Editing a nanobody against the RRM domain of human RBM19

Target, the RRM domain of probable RNA-binding protein 19: TVILVKNLPAGTLAAQLQETFGHFGSLGRVLLPEGGITAIVEFLEPLEARKAFRHLAYSKFHHVPLYLEWAPV

Starting nanobody: QVQLVETGGGLVQTGGSLRLSCKASGRTSSIVSLGWFRQAPGKERDFVAKIFVGSGSITYADSVKGRFTISRDNASNMVYLLMNNLKPEDTAVYYCAADALTRLPGGGQLIELYWGQGTQVTVSS

Folding the sequences together gives this model.
Amino acid sequence: TVILVKNLPAGTLAAQLQETFGHFGSLGRVLLPEGGITAIVEFLEPLEARKAFRHLAYSKFHHVPLYLEWAPV
Amino acid sequence: QVQLVETGGGLVQTGGSLRLSCKASGRTSSIVSLGWFRQAPGKERDFVAKIFVGSGSITYADSVKGRFTISRDNASNMVYLLMNNLKPEDTAVYYCAADALTRLPGGGQLIELYWGQGTQVTVSS
């Protein structure tokens, strides 16, 4: 139930990701490495993760489309 | 670390009201959202409500919309859950939960979920 969030703009804050993805469900972890354009977003419930994936894939995030992938377990 | 302590649980009749409180302590300036979950016997822990600290945006589970109200007092680091029109299916251990930010060595960011110990709410028929 972990999503890789790719193509993030420079200066992205983990709190922005928490709010964006957290509207679709309860999150366990958000990890954003320094200077990284890829973050890890973990959901507590698989159905919520699938809902977020469907609604947010290729959506605009600060004028840039998000690319989402399912992470290995 | 963030510590969370719930109070206000108890026994109430169907149709009654109860207000839960949660005191956050520790690294409270790092909290990005606060909320409530509940776990009925033999069931998984279910989302109830949360509030995002930055935007003030609020989300409720469908099963509690219109009956429960979440609120937060910034000055006291308290989050509240006002529960009205309680039903027997609301019986559960209610957990306060917080998502909190840690800055990692090297400048990365990690948000993790912290839990309180829970408070029992029992709604009698």

The site ran from a target helix (Ala14 to His23), through the loop bearing Gly25, Ser26 and Leu27, onto a strand (Gly28 to Leu32), with Leu44 alongside. The nanobody's CDR2 lay against the helix, CDR3 paired with the strand through backbone hydrogen bonds, and framework Phe37 and Trp115 covered target Leu44. Numbering is sequential along each chain, without an antibody scheme.

All structures and verdicts on binding here came from computation, and none from experiment. Every edit was made in the nanobody and compared with the template, the best design up to that round.

1. Ile111Glu was strongly disfavored by the calculation. The CDR3 isoleucine had nestled against target Ala14, Gln18 and Val30 while its backbone paired with Val30. The variant could not be placed reliably, probably because a carboxylate is costly to bury between helix and strand.

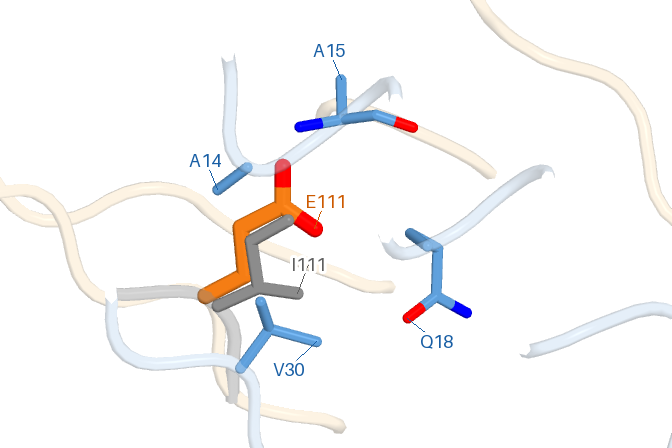
Ile111Glu beside target Ala14, Ala15, Gln18 and Val30, with the old side chain gray, the new one orange and the target blue. These views use one predicted model apiece and draw its polar contacts as dashes; the discussion ignores those that don't recur across predictions.

2. Ser57Lys + Leu113Gly was expected to be a much weaker binder, and gave no dependable model. Ser57 had only grazed target Glu19 and His23, whereas Leu113 lay against Gly28 and Leu44 and made a backbone hydrogen bond to Gly28. Losing the leucine seemed the likelier cause, though neither edit was tested alone.

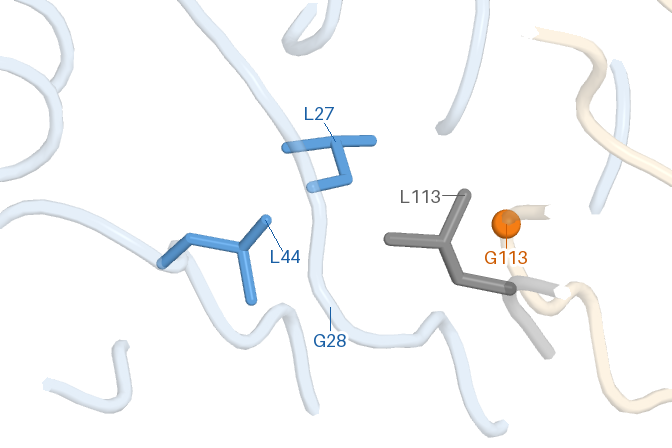
Leu113Gly with target Leu27, Gly28 and Leu44.

3. The calculation strongly disfavored Phe52Asp + Leu110Tyr, leaving the binding geometry uncertain. Phe52 had covered Glu19, Gly22 and His23 on the target helix, and Leu110 had rested on target Leu31. Aspartate would trade that cover for a negative charge near Glu19, but the bulkier tyrosine may also have contributed.

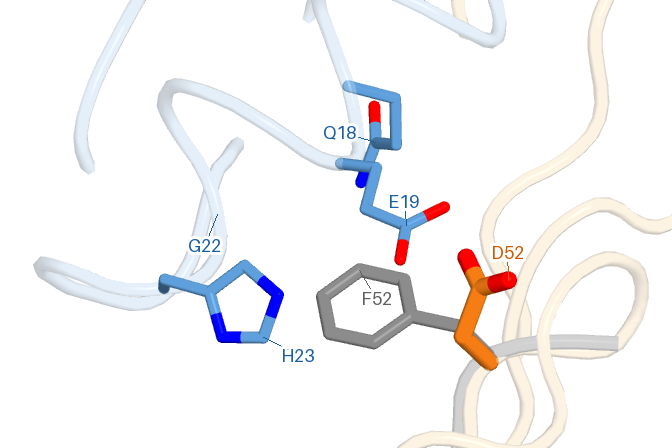
Phe52Asp, overlaid on the earlier design's pose, with target Gln18, Glu19, Gly22 and His23.

4. Leu104Met left the prediction essentially unchanged. The CDR3 methionine reached target Leu31, which leucine had only brushed. Nearby contacts shifted, with Leu110 meeting target Arg29 and Ile111 losing its packing against Val30, so gains and losses may have cancelled. The starting design remained the template.

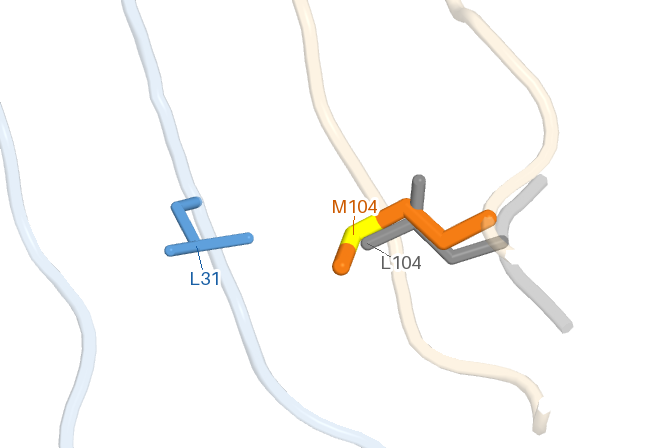
Leu104Met with target Leu31.

5. Lys50Arg + Gly54Arg, both in CDR2, was favored by the calculation and became the template. Lys50 had hydrogen-bonded to the backbone of target Gly22 and Gly25. Arginine kept the Gly22 bond and exchanged the other for a bond to Ser26, as its broad guanidinium group is well suited to do. Arg54 skimmed target Leu13 and Ala15, where glycine had made no steady contact. The credit belonged to the pair.

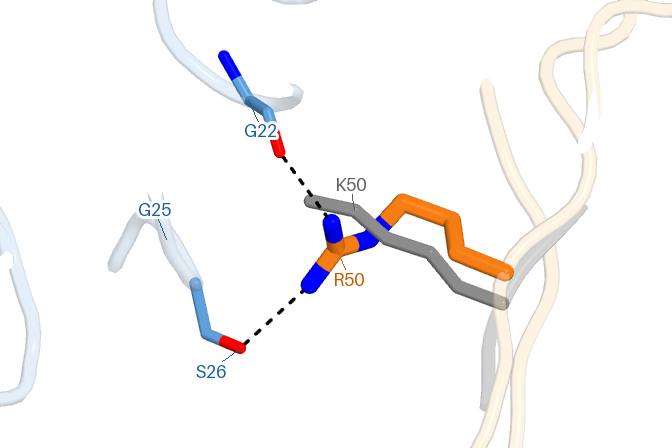
Lys50Arg with target Gly22, Gly25 and Ser26.

6. Phe52Arg + Gln109Tyr was expected to bind far more weakly, and no trustworthy complex emerged. Phe52 lost its aromatic ring against the helix. Gln109 had hydrogen-bonded to the backbone of target Ala14 and paired with Leu32, in a spot that tyrosine might crowd. Either edit could have been responsible.

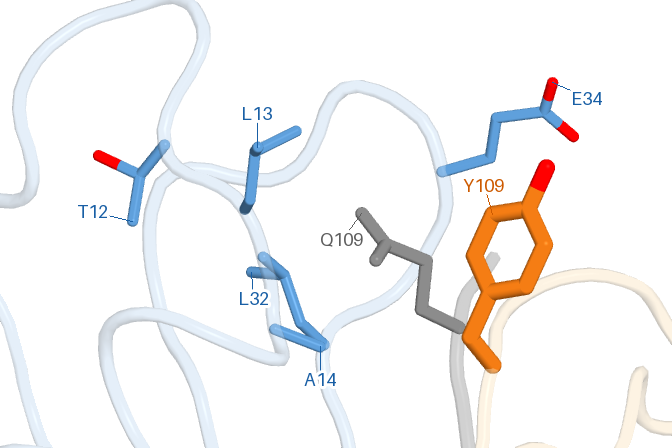
Gln109Tyr with target Thr12, Leu13, Ala14, Leu32 and Glu34.

7. Phe52Asn was disfavored by the calculation. Asparagine made a hydrogen bond to target Gln18 but gave up the ring's packing across Gln18, Glu19, Gly22 and His23. The polar bond apparently could not repay the loss of nonpolar cover.

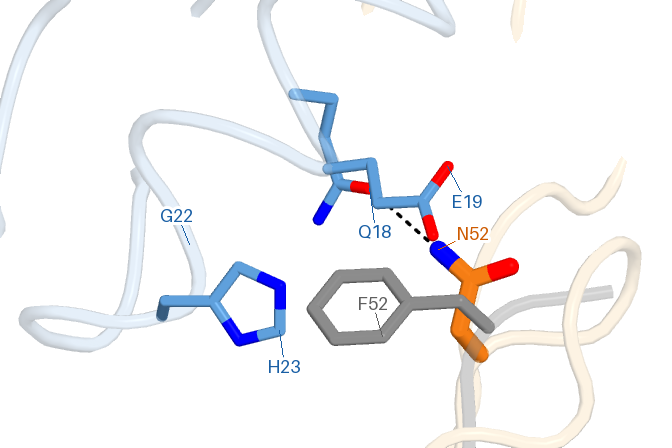
Phe52Asn with target Gln18, Glu19, Gly22 and His23.

8. Arg50Lys + Asp99Arg was neither favored nor disfavored, and the template stayed. Lys50 returned to the backbone of target Gly22 and Gly25. In CDR3, Arg99 gave up aspartate's hydrogen bond to target Gln18 and reached the Leu27 backbone, while Leu113 lost its backbone bond to Gly28. The tie could have hidden opposing effects.

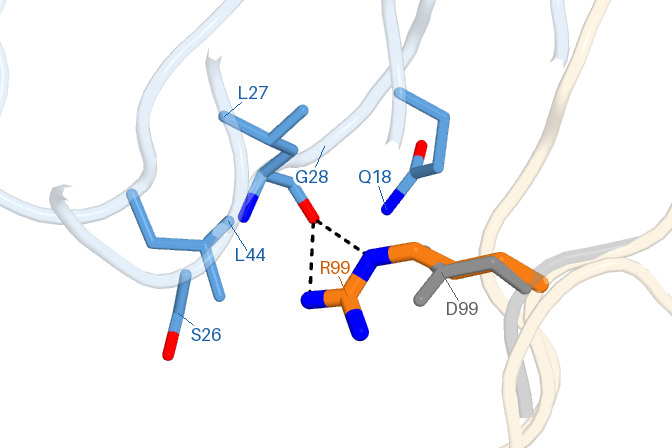
Asp99Arg with target Gln18, Ser26, Leu27, Gly28 and Leu44.

9. With Arg50Thr, a much weaker binder was expected. The complex could no longer be modelled with confidence. Threonine was presumably too short to reach target Gly22 and Ser26, and it lacked the positive charge that suits the exposed carbonyls at a helix end.

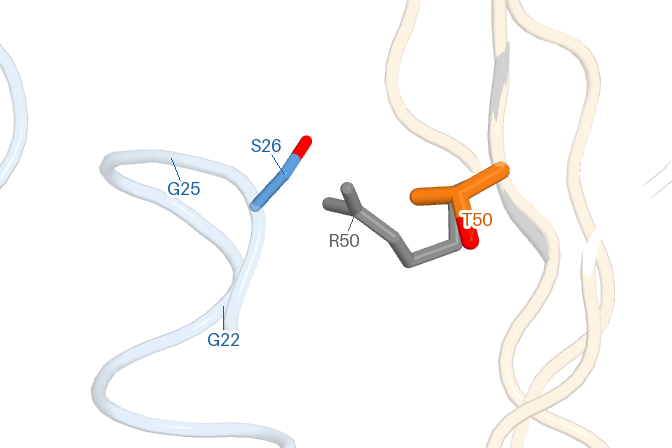
Arg50Thr, overlaid on the earlier design's pose, with target Gly22, Gly25 and Ser26.

10. Asp99Arg on its own was disfavored. As in round 8, it gained the backbone of target Leu27 at the cost of the Gln18 hydrogen bond and the pairing of Leu113 with Gly28. Since those losses also accompanied that tie, they could not be the whole explanation. Arg99 may have been easier to accommodate alongside Lys50 than Arg50.

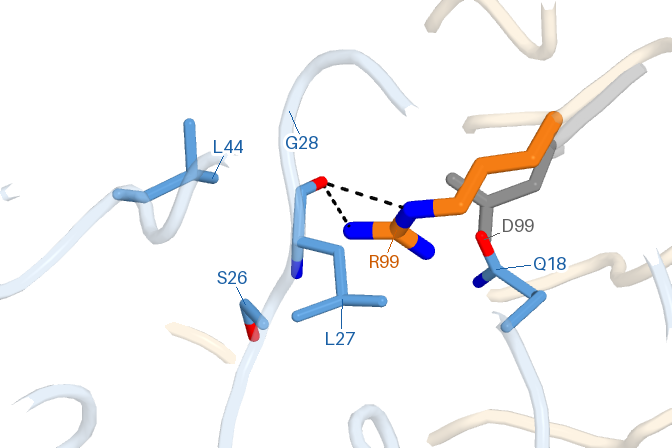
Asp99Arg with target Gln18, Ser26, Leu27, Gly28 and Leu44.

11. Phe52Leu was expected to be a stronger binder and was carried forward. Leucine still covered target Glu19, Gly22 and His23, though no longer Gln18. Its neighbors gained contacts: Ser33 met target Gln18, Arg50 met Gly25, and the Val53 backbone hydrogen-bonded to Glu19. A smaller side chain that was still hydrophobic seemed to let CDR2 settle closer to the helix.

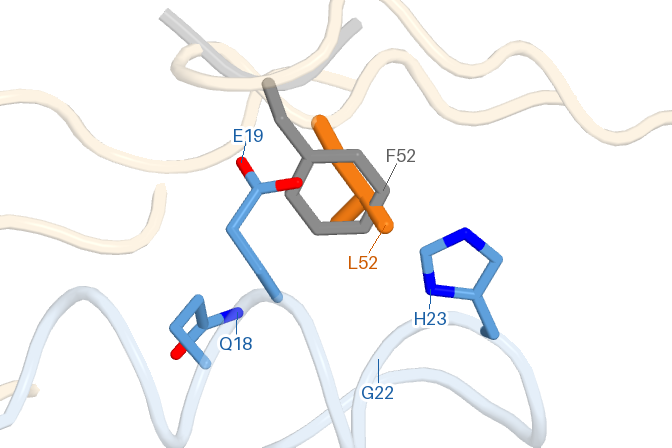
Phe52Leu with target Gln18, Glu19, Gly22 and His23.

12. Arg50Glu was heavily disfavored and yielded no reliable placement. Glutamate could not donate arginine's hydrogen bonds to target Gly22 and Ser26, and its charge would face backbone carbonyls. Together with the threonine result, this suggested a need for a long, positively charged donor.

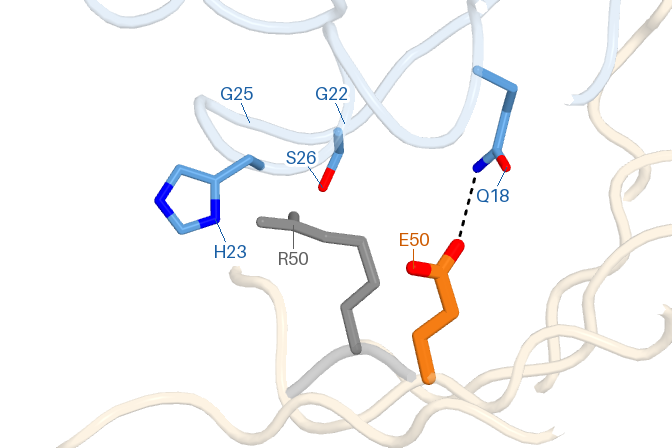
Arg50Glu with target Gln18, Gly22, His23, Gly25 and Ser26.

13. Gly108Arg was expected to be a weaker binder. The CDR3 glycine had sat lightly beside target Leu32, Pro33 and Glu34. Arginine leaned on Pro33 but formed no salt bridge with Glu34. The contacts did not explain the decline, although the loop may have needed glycine's flexibility.

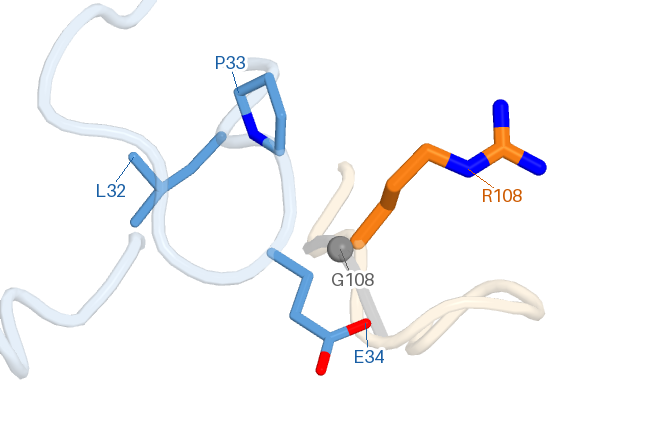
Gly108Arg with target Leu32, Pro33 and Glu34.

14. The calculation favored Asp99Asn, which joined the template. Asparagine kept the packing and hydrogen bond with target Gln18 and added a bond to the Leu27 backbone. It is about the size of aspartate, but its amide can donate to a carbonyl, which probably let it engage both partners without arginine's bulk.

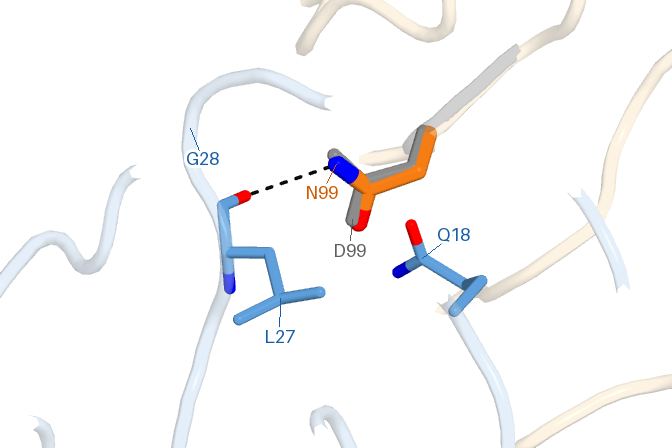
Asp99Asn with target Gln18, Leu27 and Gly28.

15. Val32Gln made no appreciable difference to the prediction and was not kept. This CDR1 position touched target Gln18 with either side chain. Asn99 lost its hydrogen bond to Gln18 without evident penalty, suggesting that this bond alone was not decisive.

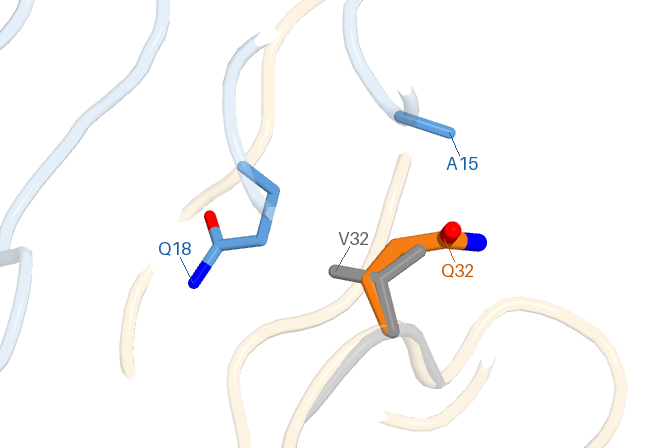
Val32Gln with target Ala15 and Gln18.

16. Asn99Arg + Gly107Gln was strongly disfavored by the calculation. Arg99 hydrogen-bonded to target Gln18 and the backbone of Leu27 and Gly28, and Gln107 paired its backbone with Glu34. However, nanobody Ser33 and Ile111 lost contact with Gln18, and Arg54 with Ala15. The added bonds may have cost close packing against the helix, though the edits' shares could not be separated.

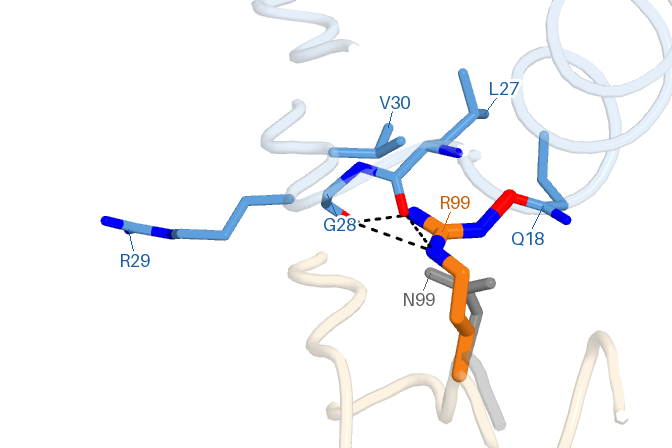
Asn99Arg with target Gln18, Leu27, Gly28, Arg29 and Val30.

17. Gly107Arg was expected to bind about as well as the template, which was retained. Where glycine had just grazed target Glu34, arginine formed a backbone hydrogen bond but no salt bridge. Asn99 gained a bond to target Gly28, while Leu113 lost its hold on Gly28 and Leu110 left Arg29. CDR3 appeared to trade contacts at one end of the strand for contacts at the other.

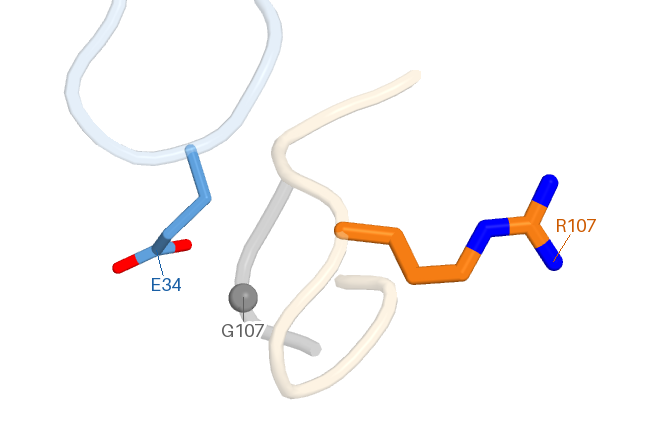
Gly107Arg with target Glu34, the old binder overlaid on the new pose.

18. Leu110Pro was expected to be a far weaker binder. Proline still touched target Leu31 but not Arg29, which nanobody Glu112 now met. Gln109 lost its packing against Leu32, and Leu113 its backbone bond to Gly28, although Asn99 gained one there. The rigid proline probably distorted the stretch of CDR3 that pairs with the strand.

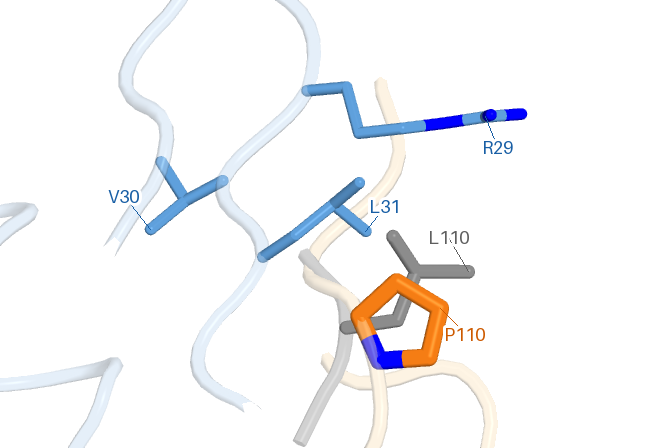
Leu110Pro with target Arg29, Val30 and Leu31.

The best design was the template from round 14, carrying Lys50Arg + Phe52Leu + Gly54Arg + Asp99Asn. It had a confidently modelled interface and was expected to be a much stronger binder than the start.

Final nanobody: QVQLVETGGGLVQTGGSLRLSCKASGRTSSIVSLGWFRQAPGKERDFVARILVRSGSITYADSVKGRFTISRDNASNMVYLLMNNLKPEDTAVYYCAANALTRLPGGGQLIELYWGQGTQVTVSS

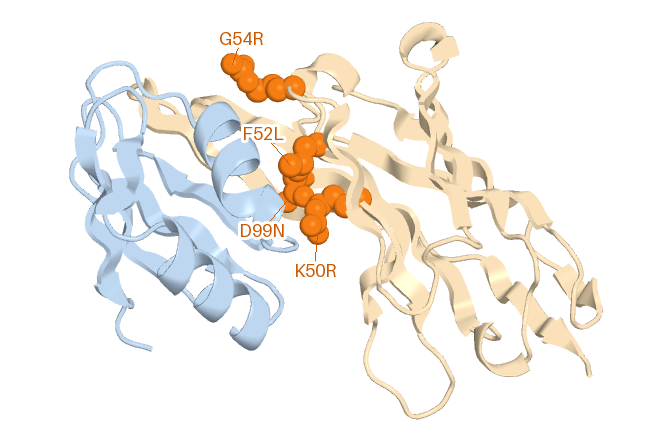
The final complex, with the target pale blue, the nanobody pale orange and the side chains that differ from the start as orange spheres.

The predictions favored a binder that held the target's helix and strand together. On the helix side, they preferred a compact hydrophobe at nanobody position 52, with leucine ahead of phenylalanine and asparagine behind both. Position 50 suited arginine or lysine, donating hydrogen bonds to target Gly22 and the following loop. Residues 53 to 55 hydrogen-bonded to target Glu19, although the benefit of Arg54 was never isolated. At 99, a small neutral amide bridging target Gln18 and Leu27 did best.

Along the strand, the favored designs kept Gln109, Ile111 and Leu113 paired with the backbone of target Leu32, Val30 and Gly28, with nonpolar side chains at 110, 111 and 113. The edits tried at 32 and 104, and arginine at 107, brought no gain. The calculations argued against glutamate at 50 or 111, threonine at 50, proline at 110, arginine at 108, and arginine at 99 alongside Arg50. Extra hydrogen bonds tended to help when the surrounding packing survived.